Designing a minibinder for the iron-sulfur cluster assembly protein CyaY

Target sequence: MSLSEARFHDLVDATQQALEDLFDESGLDLDMENSAGVLTVKFEGGAQLIFSRQEPLRQLWLADRSGGFHFDYDEDSGKWVCEKSEELLGEMLERIVWERAGEKLDFDEI

Starting binder sequence: MSERERLIRELIQMIKLLRMIIEVAGDDEFIIEYIEYILKYVKKLGDEELERKVRKLRDLMRSGDDKFRPEAEGVISELISMLKELQ

Folding the sequences together gives this model.
């Protein structure tokens, strides 16, 4: 059963807000911008993350230097699951942020 | 606003996002997948010149050679200009 357009946008908005809050509370020196539904996060070292959405596919997309990843929302778990790898968004972000910033952040609520 | 005008506005935003993705992502497959998605939207417009330009951009990115990056940027700029002229 596919998500409605409105619920999809609500879920992505909530996810992006939770990410902004988590990064704000992290103590990391980050630059963030959320504009037109796209969240960009820039680390001190110049690495960037881009969180975008693809409404027709009902997917949250993440672009990172290691690659681009498509996430489907799993209603049963309440988590975003990578289409190809089945890795959770939070699991992937914990690894990426460790690699880009040297800090272990808790993404369990993502 | 007409369906065509909405589609043109969405394409401009998608192409601007593509420019950002190309700078960030190290995975050419991801970039190609997004260009293919843009191509679906361009086909809805029915503009053959825009479609040809998007296909050219896809071909440049498929080469995987960083020396084509300036040409890819040129094509992106042309696409945005062409779309703005259609508004």
């Amino acid at each position: 059963m596919s998500l409605s357009e409105a619920r999809f946008h609500d879920l992505v908005d909530a996810t992006q807000q939770a990410l902004e809050d988590l990064f704000d509370e992290s103590g990391l020196d980050l630059d963030m911008e959320n504009s037109a539904g796209v969240l960009t996060v820039k680390f001190e070292g110049g690495a960037q993350l881009i969180f975008s959405r693809q409404e027709p596919l009902r997917q949250l997309w993440l672009a990172d230097r290691s690659g681009g990843f498509h996430f489907d929302y799993d209603e049963d778990s309440g988590k975003w699951v990578c289409e190809k790898s089945e890795e959770l968004l939070g699991e992937m972000l914990e690894r990426i942020v460790w690699e880009r910033a040297g800090e272990k952040l808790d993404f369990d609520e993502i | 606003m007409s369906e065509r005008e909405r589609l043109i506005r969405e394409l401009i935003q998608m192409i601007k996002l593509l420019r950002m993705i190309i700078e960030v992502a190290g995975d050419d497959e991801f970039i190609i997948e997004y260009i293919e998605y843009i191509l679906k939207y361009v086909k809805k417009l029915g503009d053959e010149e825009l479609e040809r330009k998007v296909r050219k951009l896809r071909d440049l990115m498929r080469s995987g050679d960083d020396k084509f990056r300036p040409e890819a940027e040129g094509v992106i700029s042309e696409l945005i200009s062409m779309l703005k002229e259609l508004q």

Every structure and effect on binding here is a computed prediction, presumably a reasonable guess, and none has been measured.

Trial 1. If Y37I were the only difference from the starting binder, would binding remain the same? Prediction: No, it would increase greatly. In the binder's second helix, Y37 lies against target Q54 and P56. Isoleucine keeps Q54 but trades P56 for W61, whose broad ring probably suits a compact hydrophobic partner. Binder M20 also reaches target T40, and binder Y41 takes over at P56. This variant becomes the parent sequence, the baseline for further swaps.

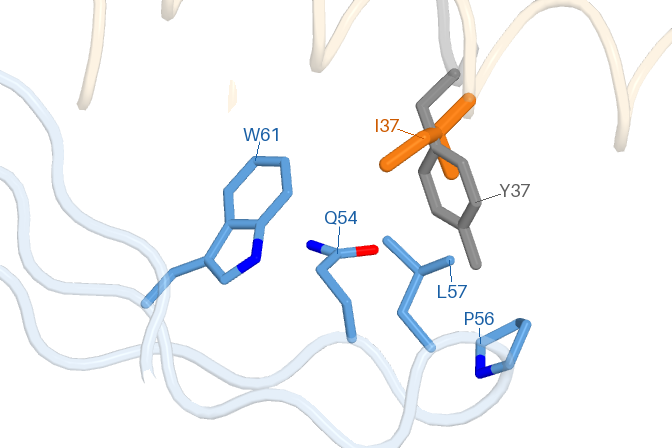
Y37I beside target Q54, P56, L57 and W61, with the old side chain gray, the new one orange and target residues blue. Only one of the repeated predictions is pictured each time, with dashes for its possible hydrogen bonds; the text counts only contacts that most of the models share.

Trial 2. Suppose someone swaps in L17V. Would that be an upgrade for binding? Prediction: No, a downgrade. From the binder's first helix, L17 rests on V38 and S52 in the target's strands. Valine only grazes them, so it is probably too short to fill the space. L17 stays.

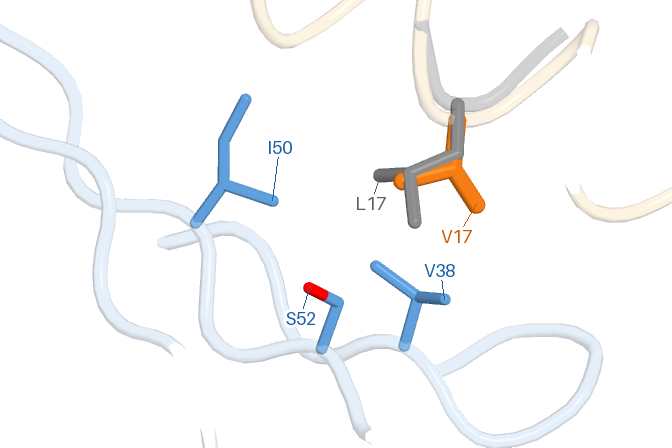
L17V with target V38, I50 and S52.

Trial 3. Does Y34G raise, lower or preserve binding to the target? Prediction: It lowers it. Y34, in the binder's second helix, leans on target Q54 and W61. Glycine leaves just a faint touch on W61, although binder I21 gains contact with target A63. The cost could come from lost packing or from glycine's tendency to loosen a helix. Y34 stays.

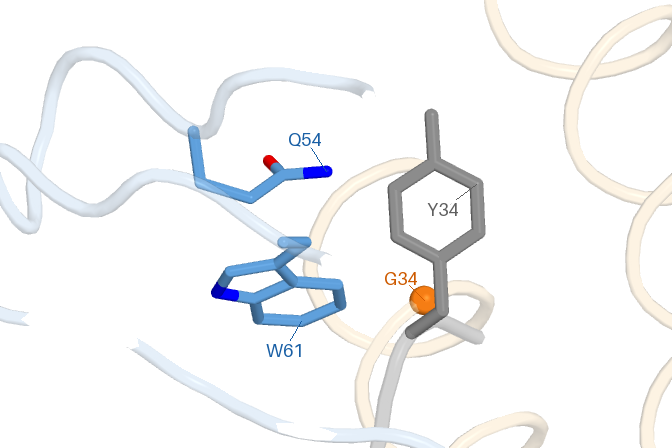
Y34G with target Q54 and W61.

Trial 4. Would I regret ordering Y34L, as far as binding goes? Prediction: Not really; binding is about the same. Leucine gives up target Q54 but still meets W61, and a salt bridge appears between binder R6 and target E5. A nonpolar residue that favors helices seems an adequate substitute for the ring. With no gain, the parent sequence keeps tyrosine.

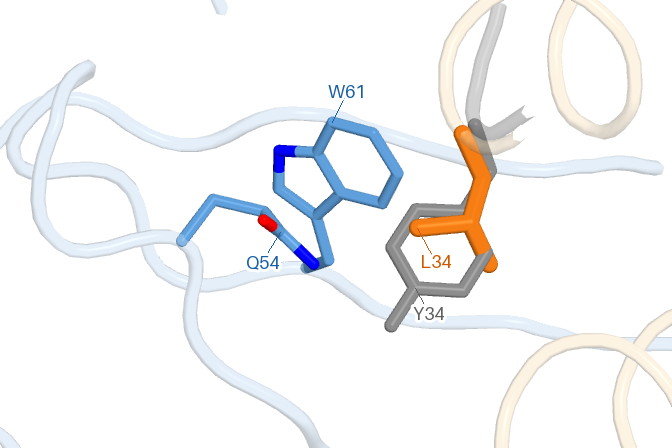
Y34L with target Q54 and W61.

Trial 5. Would L17H hurt the binder's grip on the target? Prediction: Yes, it would weaken it severely. Histidine keeps target V38 and hydrogen bonds to the backbone of target S35, but leaves S52. Elsewhere, binder I21 and E33 gain contact with target I50 and W61, respectively. Binder D27 loses its hydrogen bond to the target's G68 backbone, and binder E29 its salt bridge to target K84. A polar ring in leucine's place may unsettle the wider interface. The swap is dropped.

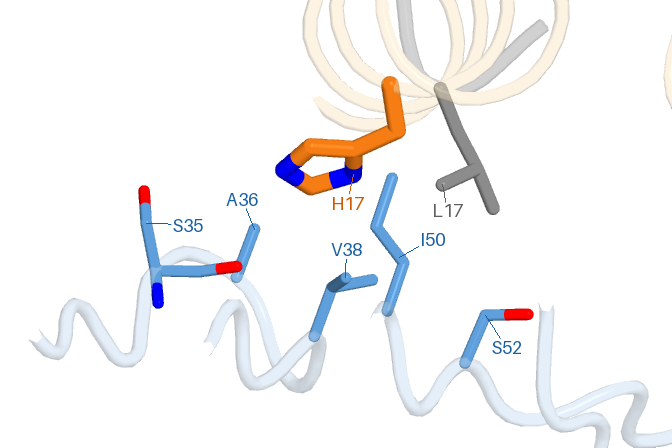
L17H with target S35, A36, V38, I50 and S52.

Trial 6. Is I21F a gain, a loss or neutral for binding? Prediction: A gain. I21, in the binder's first helix, only skims target I50 and A63. Phenylalanine settles against both and extends to W61, probably filling a hydrophobic gap that isoleucine leaves open. The gain comes even though binder Y41 eases away from target P56. I21F joins Y37I in the parent sequence.

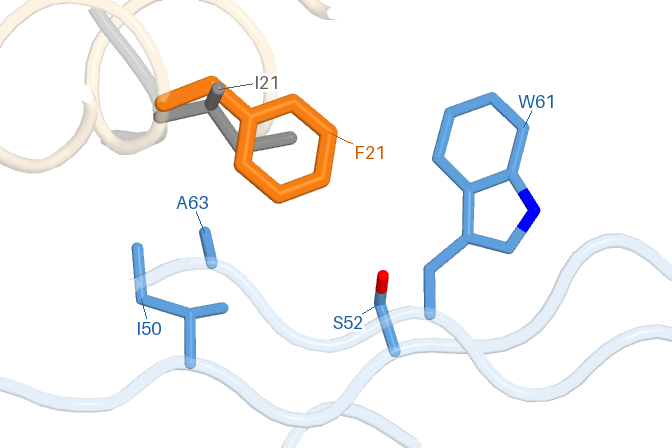
I21F with target I50, S52, W61 and A63.

Trial 7. If A25T were the only change to the parent sequence, would binding stay the same? Prediction: No, it would increase. A25, in the loop after the binder's first helix, makes glancing contact with target A63, D64 and G67. Threonine forms a hydrogen bond to the D64 backbone. Its small, hydroxyl-bearing side chain seems well matched to this exposed stretch of main chain. A25T is carried forward.

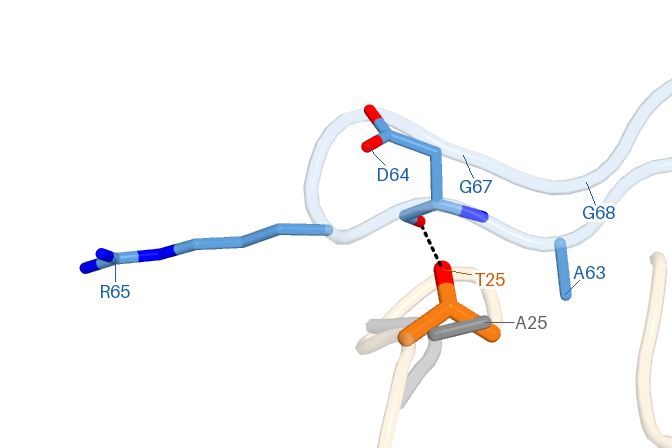
A25T with target A63, D64, R65, G67 and G68.

Trial 8. Suppose E33D goes in. Is that an upgrade for binding? Prediction: No, more of a wash. E33, in the binder's second helix, hydrogen bonds to target H70 and forms a salt bridge with target K84. The shorter aspartate loses these bonds and simply rests against H70. They may be worth little because water competes for such polar groups. E33 stays.

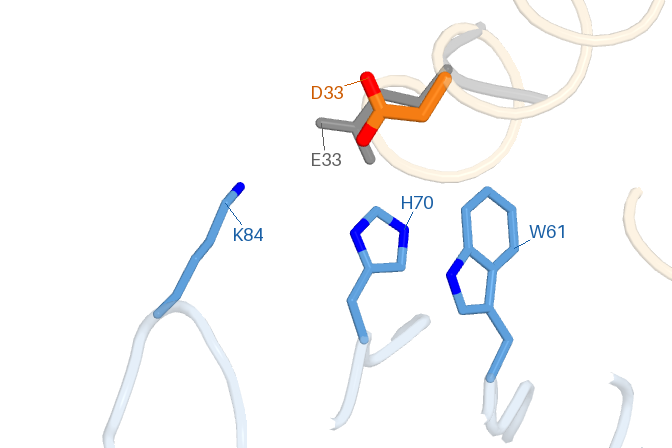
E33D with target W61, H70 and K84.

Trial 9. Does E33H raise, lower or preserve binding? Prediction: It roughly preserves it. Histidine also gives up the bonds to target H70 and K84, lying against target W61 instead. The new ring contact may compensate, but together with the aspartate result this suggests that glutamate's bonds are dispensable. The parent sequence is unchanged.

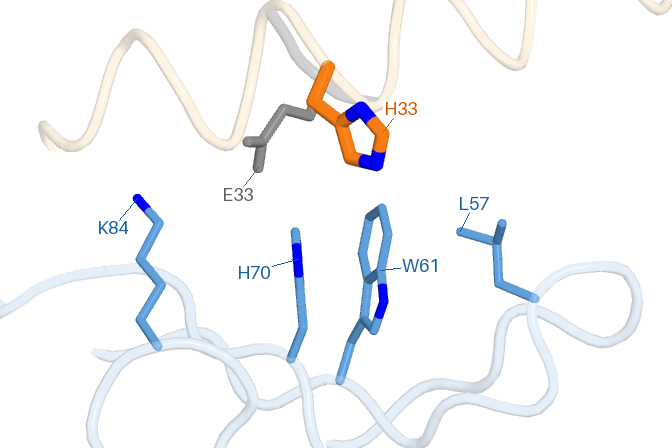
E33H with target L57, W61, H70 and K84.

Trial 10. In terms of binding, would I regret ordering Y34A? Prediction: Not really; binding hardly changes. Alanine loses target Q54 but still touches W61, while binder Y41 returns to target P56. Since even a methyl group suffices, glycine's earlier cost may reflect a looser helix or the lack of any side chain at W61, though the parent sequence has changed since then. Y34 is retained.

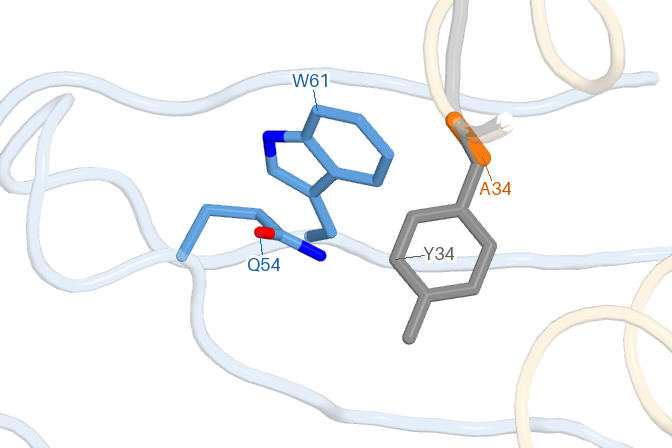
Y34A with target Q54 and W61.

Trial 11. Would V75I hurt the binder's hold on the target? Prediction: No, binding should hold steady. Position 75 is in the binder's fourth helix, where neither valine nor isoleucine makes lasting contact with the target. The salt bridge from binder E33 to target K84 disappears, for no evident reason and at no clear cost. The swap is not kept.

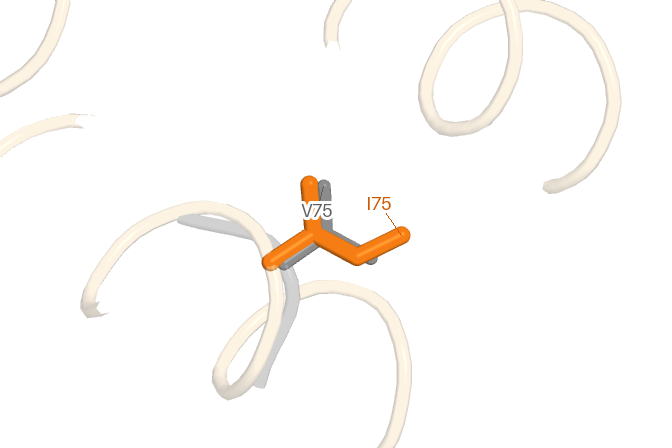
V75I, with no target residue near enough to draw.

Trial 12. Does D27T count as a gain, a loss or neutral for binding? Prediction: A loss. In the loop between the binder's first and second helices, D27 touches target G67 and hydrogen bonds to the G68 backbone. Threonine has no stable contact here. Binder T25 also loses its bond to the target's D64 backbone, resting on A63 and G67 instead. Aspartate thus appears to help position the whole loop, and it stays.

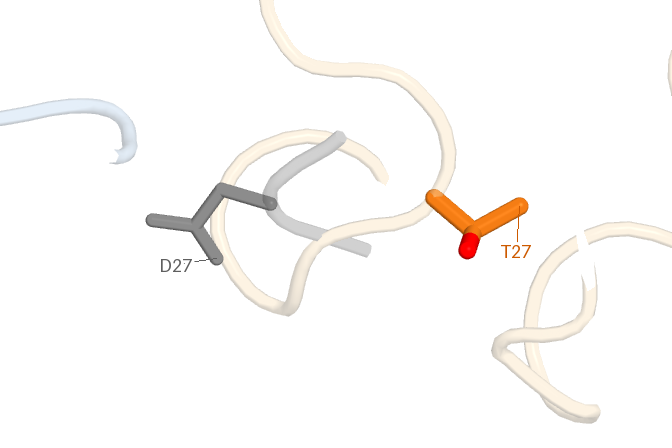
D27T with the old binder laid onto the new pose and no target residue near enough to draw.

Trial 13. With Y41A as the only difference from the parent sequence, would binding remain the same? Prediction: Yes, about the same. Y41, in the binder's second helix, just brushes target P56, and alanine falls out of reach. That contact comes and goes between variants, so the ring probably contributes little. The parent sequence keeps Y41.

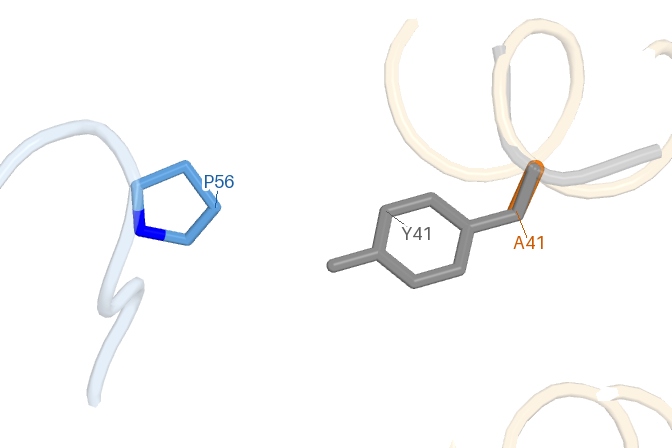
Y41A with target P56.

Trial 14. Suppose someone makes L17F. Would binding get an upgrade? Prediction: No, a large downgrade. Phenylalanine touches target V38 but loses S52, as histidine does. It is hydrophobic, so polarity alone cannot explain both results. The site more likely selects for shape, with valine too short and rings too bulky or rigid. L17 remains.

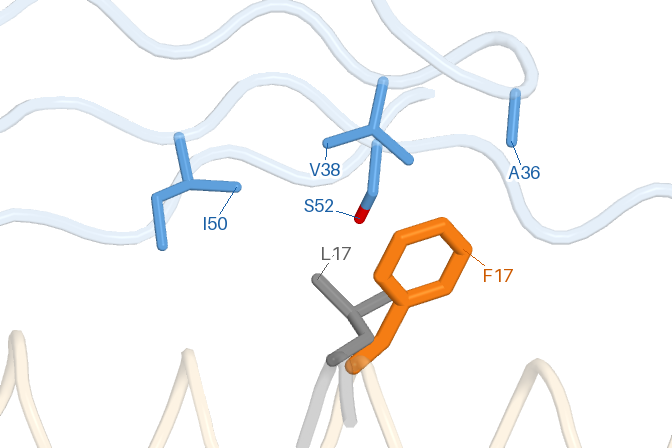
L17F with target A36, V38, I50 and S52.

Trial 15. Will T25R raise, lower or preserve binding? Prediction: It lowers it sharply. Arginine forfeits threonine's hydrogen bond to the target's D64 backbone and only grazes target R65. Binder V24 also leaves target A63, binder D27 loses its bond to target G68, and binder E33 parts from target K84. A long, positive side chain near R65 may dislodge the loop through crowding or repulsion. T25 stays.

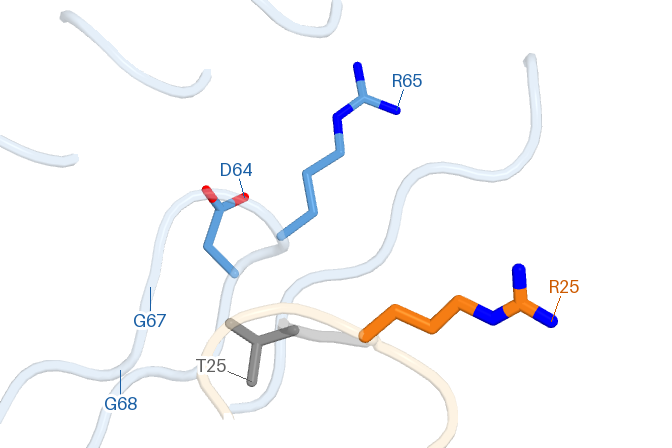
T25R with target D64, R65, G67 and G68.

Trial 16. Is E33P an order I would regret for binding? Prediction: Probably; binding gets worse. Proline loses the bonds to target H70 and K84 and makes no lasting contact in their place, though binder T25 picks up target G67. Aspartate and histidine shed those bonds harmlessly, so the likelier causes are proline's strain on the helix or the absence of any replacement contact. The swap is set aside.

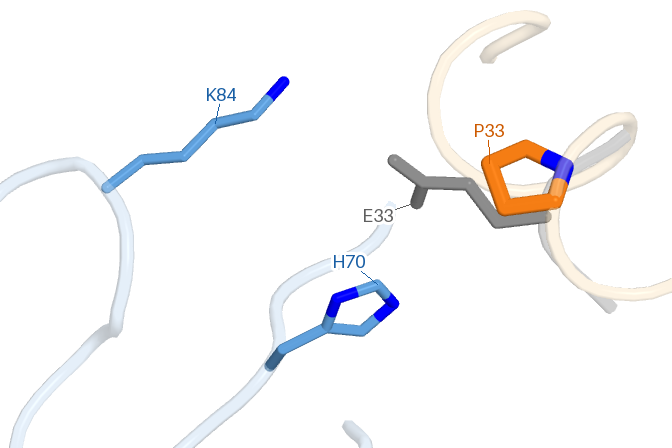
E33P with target H70 and K84.

Trial 17. Would G74S hurt the binder's grip? Prediction: No, it should stay much the same. Neither glycine nor serine engages the target from this spot in the binder's fourth helix. The salt bridge between binder E33 and target K84 again vanishes without a clear penalty, further suggesting that it is optional. G74 stays.

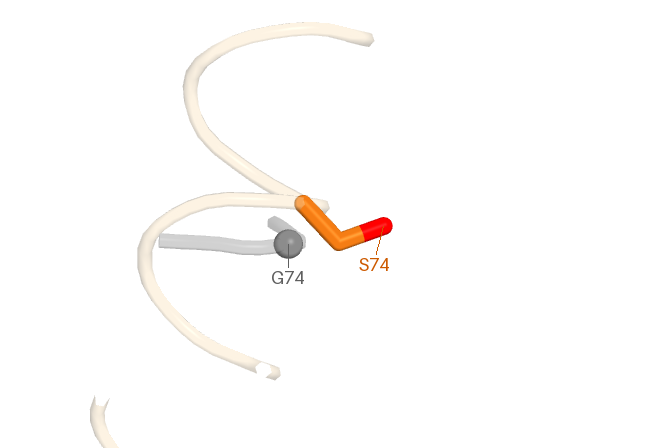
G74S, with no target residue close enough to draw.

Trial 18. Should E23K be labelled a gain, a loss or neutral for binding? Prediction: Neutral. Although position 23 is in the binder's first helix, beside the contacting V24, neither glutamate nor lysine keeps hold of the target. The charge reversal probably has no partner to affect. E23 is kept.

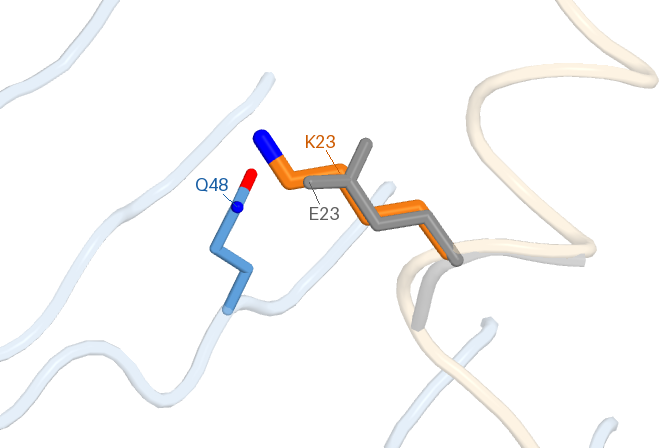
E23K with target Q48.

The best design overall is I21F/A25T/Y37I. It has a confidently modelled interface and is predicted to bind far better than the starting binder.

Final binder sequence: MSERERLIRELIQMIKLLRMFIEVTGDDEFIIEYIEIILKYVKKLGDEELERKVRKLRDLMRSGDDKFRPEAEGVISELISMLKELQ

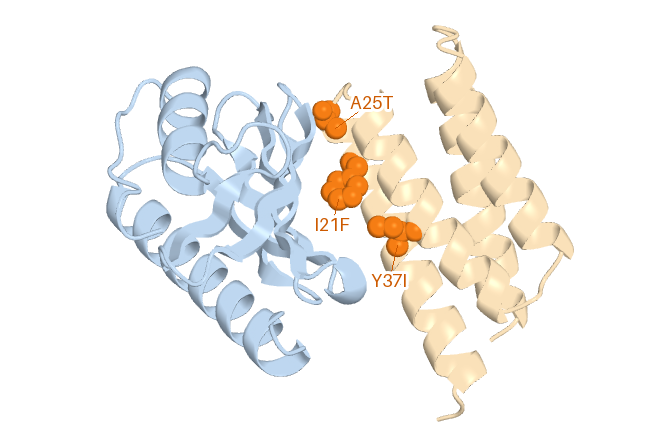
The whole final complex, with the target pale blue, the binder pale orange and side chains that differ from the start as orange spheres.

For this target, the predictions favor well-fitted hydrophobic side chains across the strands: leucine at binder position 17 against target V38 and S52, phenylalanine at 21 against I50, W61 and A63, and isoleucine at 37 against Q54 and W61. Binder M20, V24 and F30 complete this surface in the model, though no trial tests them. In the binder's loop, the predictions favor short polar residues that bond to the target's backbone, with threonine at 25 for D64 and aspartate at 27 for G68.

Binder positions 33 and 34 touch the target but tolerate several side chains, and the swaps tried at 23, 41, 74 and 75 make little predicted difference. The models argue against valine or rings at 17, arginine at 25, threonine at 27, and the helix-disrupting residues proline at 33 and glycine at 34.